# Shaping a nanobody against a Streptomyces DUF6197 protein

A single tryptophan stands out on the surface explored here, among helices bearing methionines, valines and acidic side chains, with loops alongside. The target is a DUF6197 family protein from Streptomyces, possibly one domain of it, and the binder is a 125-residue nanobody. All structures and binding effects below are computed, and none has been tested at the bench.

Target sequence: MTPEEILNSAADIIRRDGWYQGDNDNGDSSRGPVCLMGAIGRACTGNSRASIVDTMGDFEPGWEAAGDAVQRVVATIGTDYVGNWNDRRERTAEDVLLTLKKAAND

Starting nanobody: QVQLVESGGGSVQAGGSLRLSCVASGDTSSIYAMGWFRQAPGKEREGVAALITEDGRTYYADSVKGRFTVSLDNAKNTVYLQMNSLKPEDTALYYCAALAVRGDYSSYFNFIIYWGQGTQVTVSA

The two are predicted to dock like this:
Amino acid sequence: MTPEEILNSAADIIRRDGWYQGDNDNGDSSRGPVCLMGAIGRACTGNSRASIVDTMGDFEPGWEAAGDAVQRVVATIGTDYVGNWNDRRERTAEDVLLTLKKAAND
Amino acid sequence: QVQLVESGGGSVQAGGSLRLSCVASGDTSSIYAMGWFRQAPGKEREGVAALITEDGRTYYADSVKGRFTVSLDNAKNTVYLQMNSLKPEDTALYYCAALAVRGDYSSYFNFIIYWGQGTQVTVSA
């Protein structure tokens, strides 16, 4: 998957499964509501709680492409603390979907 | 934010050696892994070597195993790539990368990758 495909898939996952503030998901790592970072994890692995360490055994394209996808989000929101941004009280699912769309289009 | 500055690139004859360095600065406390990628003209960027900072595990691309060694000096926040027995096909722009975990969920898919600007390595036949 390219970074663009990952970000578009993460948006589709939020539309399908719902948006969550808190941990990467609400306790259902494969189908429950997810935060922004959890959506990227589910898009890459099917599991919103997958560790990056689990993907470092060799230089698989998913590891690098996932990193680049997250960096596009960082550039869009202006902070590398993506979880804190997701969890702000005023944040909405619409904000997150717009962010993913902007990051996917560069 | 993390900044990465590579150095040590240059031109060398086939069979020669070079040592690349990458100094990390900024918010380095959450760096989980550091490594080296390379991109030759007309090719996709590829992984070369990586090191997990916490336990020292290393990973190498098959094309460089036995010739390249990645190492870390924690006191200097510096990762090295020792490149021996260099071949013309090793010619590329070499990028340092750092993988940082952000937030309270260090075991989850909450990571940021930072890239250096690259250092050129040219190996003449």

Numbering runs sequentially along each chain, with no antibody scheme. Each mutant is built on, and compared with, the best design so far, called the parent.

## CDR3 and the target's helices

Upon substituting F to Y at position 109 and F to W at position 111, the complex is predicted to form far more readily. The starting nanobody has no dependable placement, but now its W111 nestles against target M37, S51, I52, A66, G67 and V70, while its Y109 grazes N24 and M37. The broad indole plausibly suits this mostly nonpolar patch, though the two substitutions are not tested separately. This mutant becomes the parent.

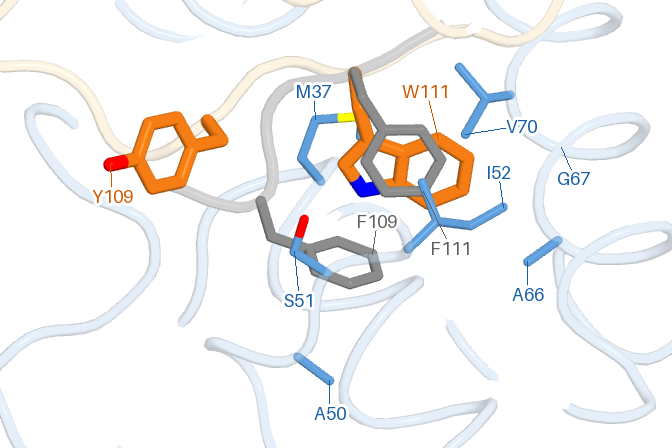
F to Y at 109 and F to W at 111 near target M37, I52 and V70, with the old binder laid onto the new pose; old side chains are gray, new ones orange and target residues blue. The close-ups each come from a single predicted structure, whose polar contacts are dashed; the discussion ignores those that don't recur across predictions.

Bottom line on G to S at position 103: much poorer predicted binding. The glycine only brushes target Y81 and N84, yet with serine the model cannot settle on a pose. Such light contacts do not explain the loss, and the parent stays.

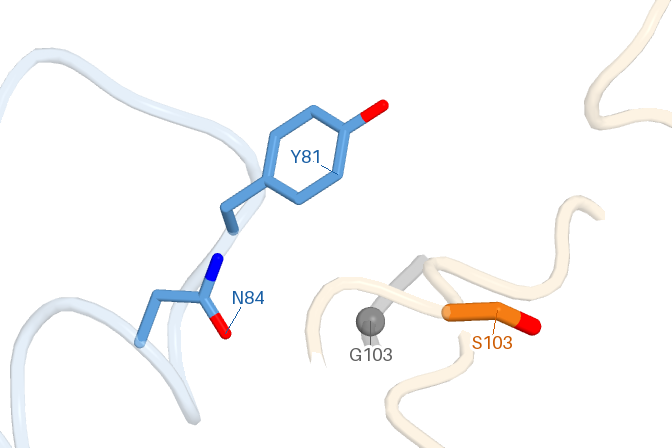
G to S at 103, laid onto the parent's pose near target Y81 and N84.

If the binder is given R to V at position 102 and W to F at position 111, it is predicted to bind far worse. The parent's R102 lies against target D80 and Y81, forming a salt bridge with D80. Valine has no charge to offer, and phenylalanine covers less surface than tryptophan. Either could explain why no reliable pose remains, and both are dropped.

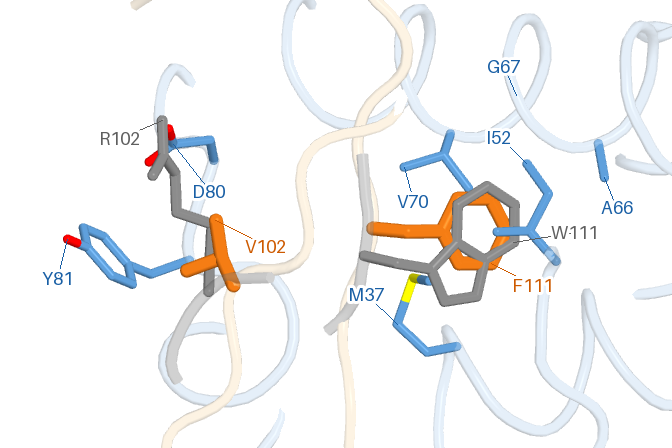
W to F at 111 and R to V at 102, with target M37, I52, V70, D80 and Y81.

Upon changing A to I at position 50, V to A at 101 and Y to P at 108, the modeled complex forms less readily. Binder position 50 still meets target M56 and F59, but position 101 loses its faint touch on V53 and position 108 leaves S51. Proline may distort CDR3, since nearby N110 also loses its hold on target Y81 and V82. The parent is kept.

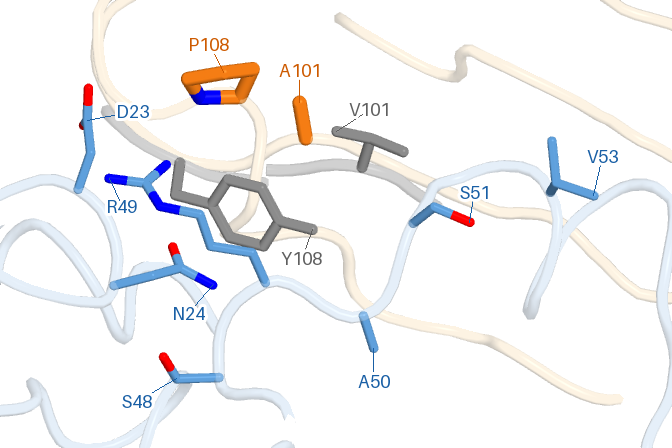
Y to P at 108 and V to A at 101, near target N24, S51 and V53.

Bottom line on A to V at position 100: improved predicted binding, making this the new parent. Neither side chain steadily touches the target, so the effect seems indirect, perhaps through the shape of CDR3. Binder I112 gains contact with target D80 and binder Y114 with Q71, while binder A50 leaves M56 and N110 leaves Y81.

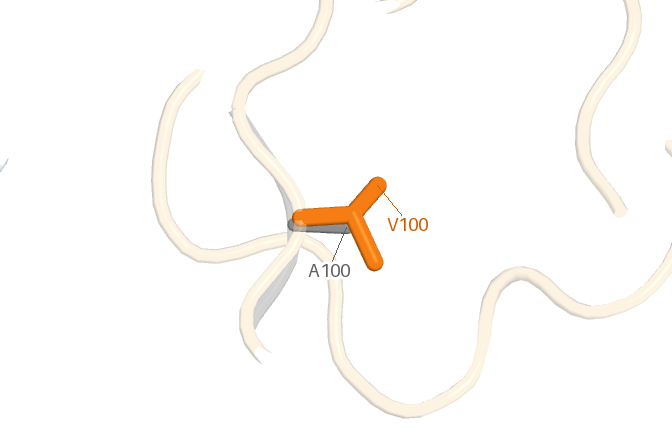
A to V at 100, with no target residue close enough to draw.

If the binder is given L to G at position 99, Y to F at 109 and W to I at 111, it is expected to bind far worse. Glycine gives up the leucine's contact with target I52 and V53, and F109 moves from target N24 to S51. Isoleucine meets only V53, leaving the tryptophan's patch, which suggests that being hydrophobic is not enough here. None of these is retained.

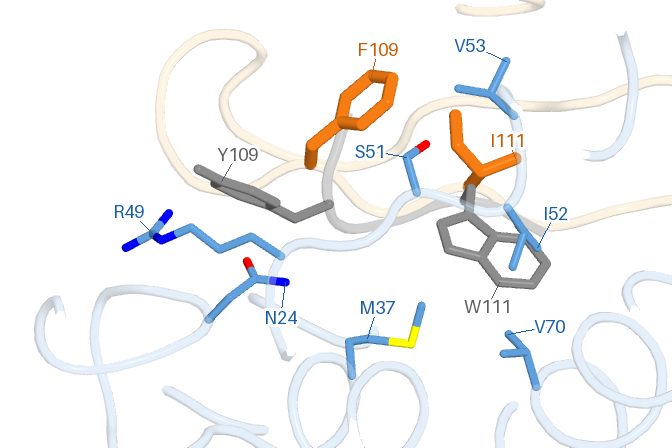
W to I at 111 and Y to F at 109, with target N24, M37, S51, I52 and V53.

Upon substituting Y to F at position 109, I to F at 113 and Y to S at 114, the complex is expected to form far less readily. In the parent, Y109 rests on target N24, I113 fits against target I52, W63 and G67, and Y114 hydrogen-bonds to target D80. A bulkier residue at 113 may crowd the helices, and serine may fall short of D80. With no trustworthy pose to confirm either idea, the parent stands.

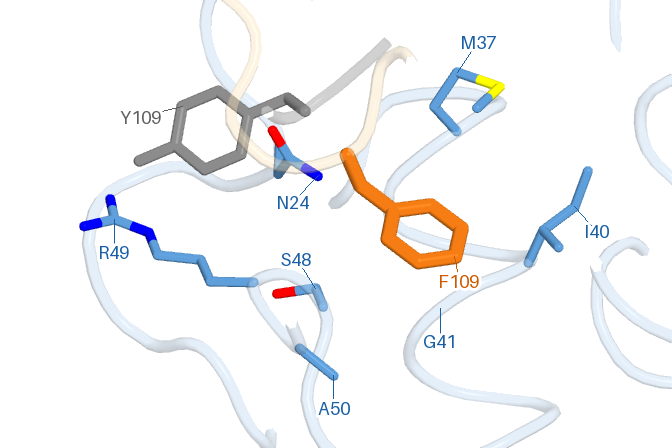
Y to F at 109, near target N24, M37 and A50.

## The target's loops and the CDR1 flank

Bottom line on Y to N at position 108 and N to H at position 110: much poorer predicted binding, with no dependable pose. The parent's Y108 leans on target V53 and hydrogen-bonds through its backbone to S51. Its N110 bonds to the target backbone at D80, V82 and G83, an arrangement that histidine may not reproduce. Both substitutions are discarded.

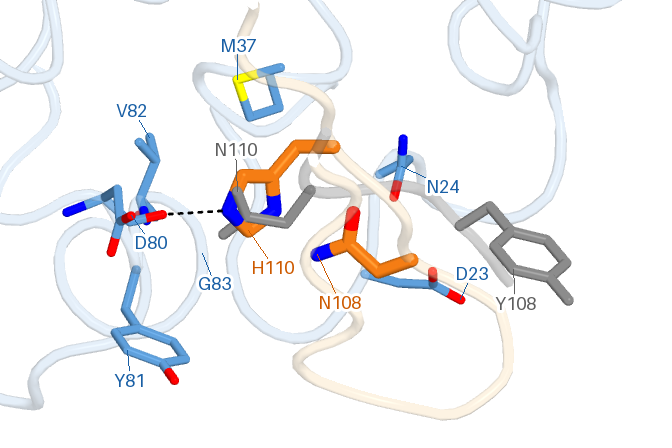
N to H at 110 and Y to N at 108, with target N24, D80, V82 and G83.

If the binder is given Y to H at position 32, A to M at 97 and D to S at 104, it is predicted to bind better. H32 keeps the tyrosine's contact with target V53, and position 104 has no steady contact either way. M97 reaches target M56, which alanine does not. That flexible, nonpolar pairing is a plausible source of the gain, though it is not isolated. All three pass into the new parent.

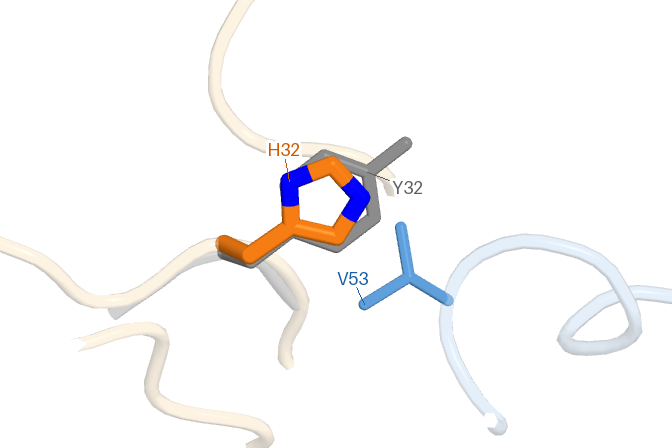
Y to H at 32, beside target V53.

Upon changing Y to L at position 59, Y to S at 109 and I to G at 113, the predicted complex forms far less readily. Binder position 59 leaves target G57 and F59, and G113 keeps the backbone bond to target Q71 but loses the packing against I52 and G67. The binder shifts, and S109 finds hydrogen bonds to target N24, S48 and A50. These apparently cannot replace the lost packing, so the parent remains.

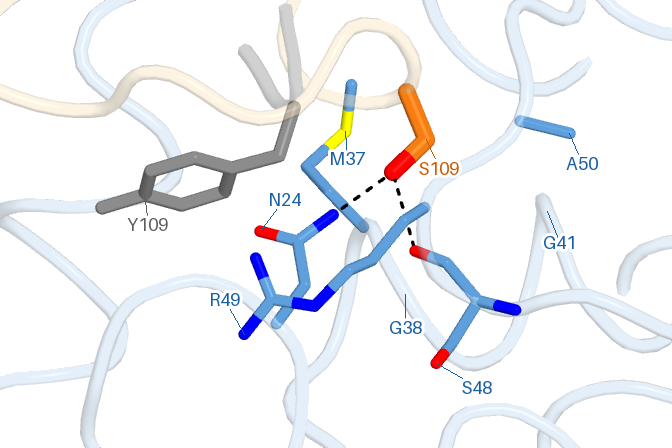
Y to S at 109, with target N24, S48 and A50.

Bottom line on Y to F at position 59 and R to Y at position 102: much weaker modeled binding. The phenylalanine preserves contact with target G57 and F59. Y102 still lies against target D80 and Y81, but the salt bridge is gone, as is binder D27's hydrogen bond to Y81. The missing charge is the likelier culprit, and neither substitution is kept.

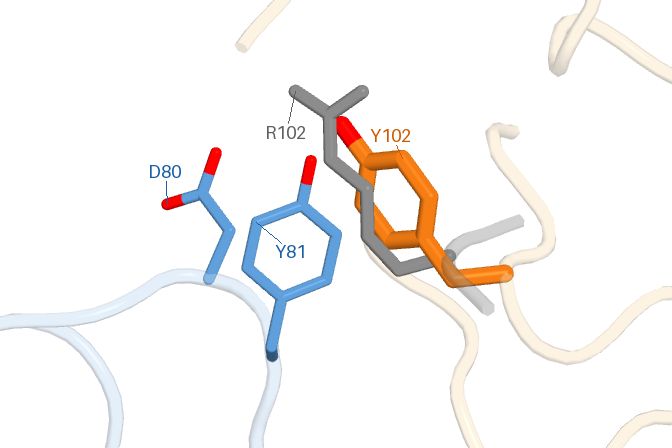
R to Y at 102, against target D80 and Y81.

If the binder is given I to L at position 52, G to V at 103 and N to V at 110, it is expected to bind worse. Binder positions 52 and 103 still only skim target M56 and Y81, respectively. V110 sits against target M37 and V82, but its side chain cannot hydrogen-bond to the backbone as asparagine does, which may account for the decline. The parent is unchanged.

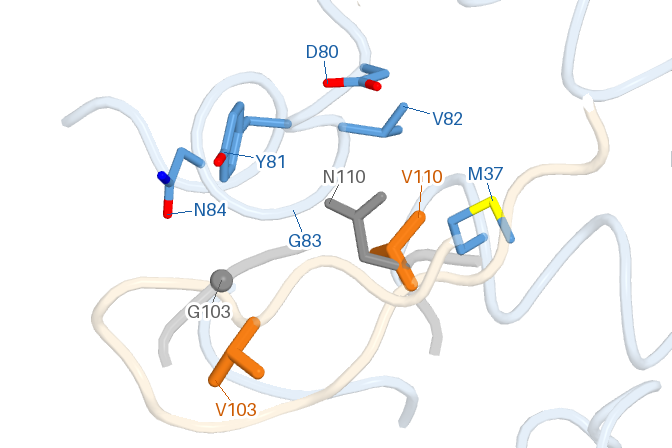
N to V at 110 and G to V at 103, with target M37, Y81, V82 and G83.

## Between target M37 and the D80 loop

Upon substituting H to T at position 32 and W to N at position 111, the complex is computed to form far less readily. Threonine only grazes target V53. Asparagine makes faint contact around target M37 and I52 and loses W63, A66, G67 and V70. A small polar group seems ill suited to this greasy surface, and the mutant is set aside.

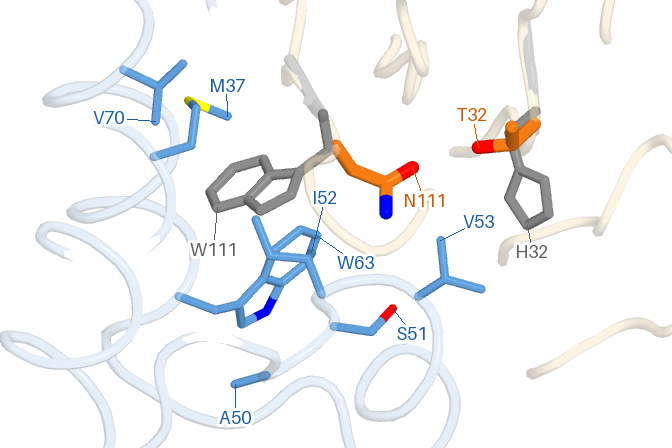
W to N at 111 and H to T at 32, with target M37, I52, V53, W63 and V70.

Bottom line on A to S at position 50, Y to F at 108 and N to I at 110: poorer predicted binding. As the pose shifts, binder S50 trades contact with target F59 for a hydrogen bond to the T55 backbone, and F108 lets go of target S51 and V53. I110 touches target M37 but, like valine, forfeits the backbone bonds. The blame may be shared, and the parent stays.

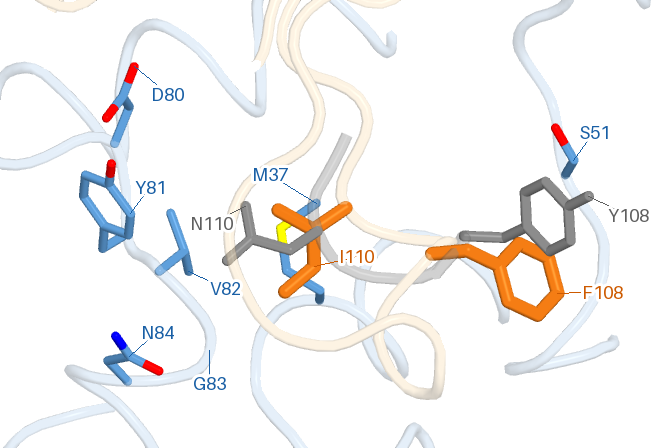
N to I at 110 and Y to F at 108, with target M37, S51, D80 and V82.

If the binder is given A to D at position 33, L to S at 99 and N to Y at 110, it is predicted to bind worse. Y110 keeps hydrogen bonds to the target backbone at D80, V82 and G83 and adds packing. However, D33 loosens the alanine's contact with target M56, S99 loses target I52 and V53, and the binder shifts. Polar residues on that nonpolar flank may be the problem, so tyrosine's own effect is unresolved. Nothing carries forward.

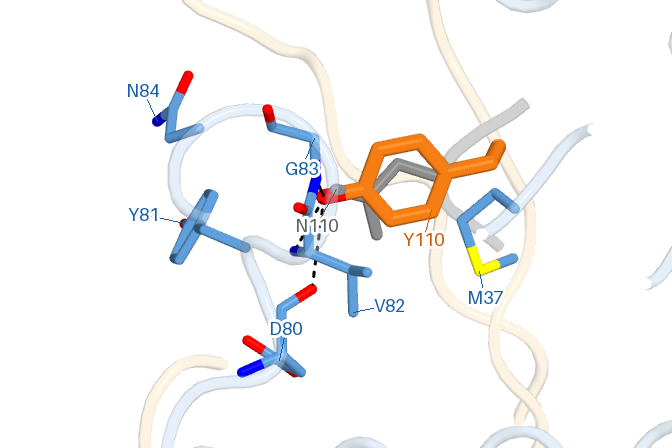
N to Y at 110, with target M37 and D80 through G83.

Upon changing D to F at position 27, N to F at 110 and I to N at 112, the complex is predicted to form far less readily, and no reliable pose emerges. The phenylalanines cannot supply D27's hydrogen bond to target Y81 or N110's side-chain bonding to the target backbone. Asparagine also replaces an isoleucine that rests on target V70, Q71 and D80. Any of these could matter, and the parent is retained.

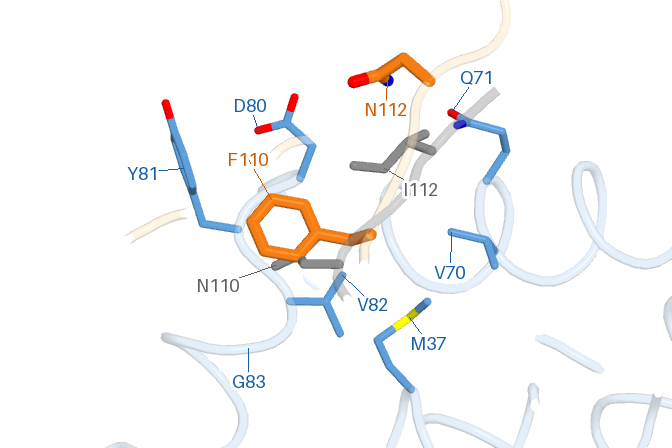
N to F at 110 and I to N at 112, with target V70, Q71, D80 and V82.

Bottom line on G to A at position 103: predicted binding essentially unaffected, so the parent keeps its glycine. Alanine loses only a faint touch on target Y81. A small side chain evidently fits here, which leaves serine's large penalty on an earlier parent unexplained.

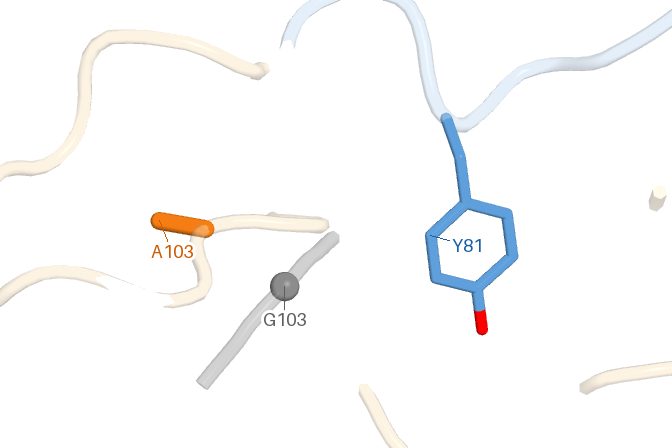
G to A at 103, near target Y81.

If the binder is given Y to F at position 109 and W to F at position 111, it is expected to bind far worse. F109 moves from target N24 to I40, G41 and A66, while F111 holds only I52 and W63 of the tryptophan's patch. Both are the starting residues, which suggests that the later gains cannot make up for losing the tyrosine and tryptophan pair. The parent stays.

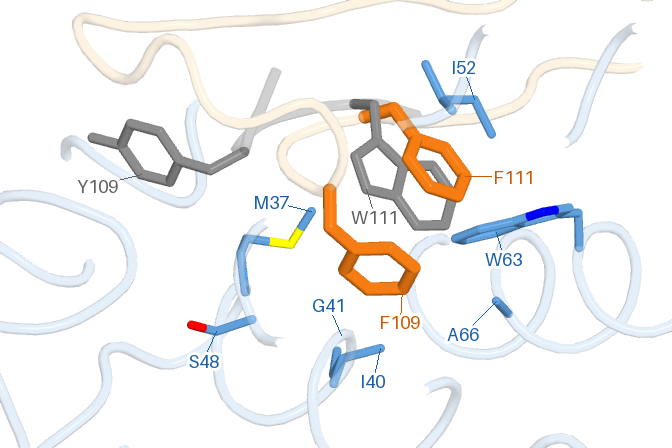
W to F at 111 and Y to F at 109, with target M37, I40, G41, I52, W63 and A66.

## The whole interface

The best design combines H32, M97, V100, S104, Y109 and W111. It has a confidently modeled interface and is predicted to bind far better than the starting nanobody.

Final nanobody: QVQLVESGGGSVQAGGSLRLSCVASGDTSSIHAMGWFRQAPGKEREGVAALITEDGRTYYADSVKGRFTVSLDNAKNTVYLQMNSLKPEDTALYYCMALVVRGSYSSYYNWIIYWGQGTQVTVSA

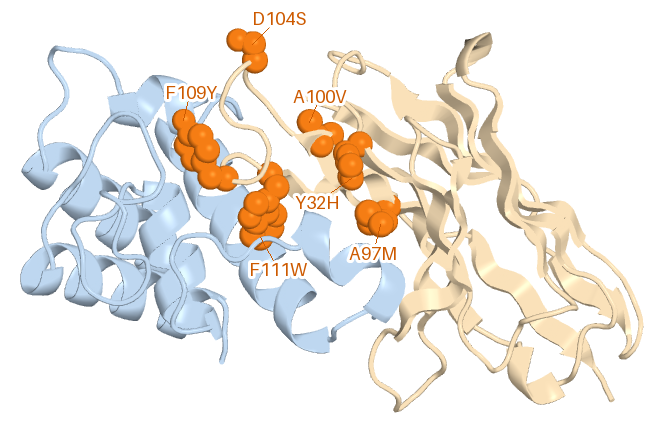
The final complex, with the target pale blue, the binder pale orange and side chains that differ from the start as orange spheres.

The predictions favor a large aromatic at binder position 111, where tryptophan spans target M37, I52, W63 and V70, paired with tyrosine at 109 beside target N24. They also favor nonpolar support from binder L99 on target I52 and V53, M97 on target M56, and I112 and I113 along the helices, with valine at 100 helping indirectly.

Around target D80, the models prefer polar partners: a positive charge at binder position 102, a side chain at 110 that can hydrogen-bond to the target backbone, and tyrosine at 114. They argue against shrinking W111, removing R102's charge, putting purely hydrophobic residues at 110, stripping back L99 or I113, and placing serine at 103. Most of these preferences come from combined substitutions, so they are firmer as a pattern than at any single position.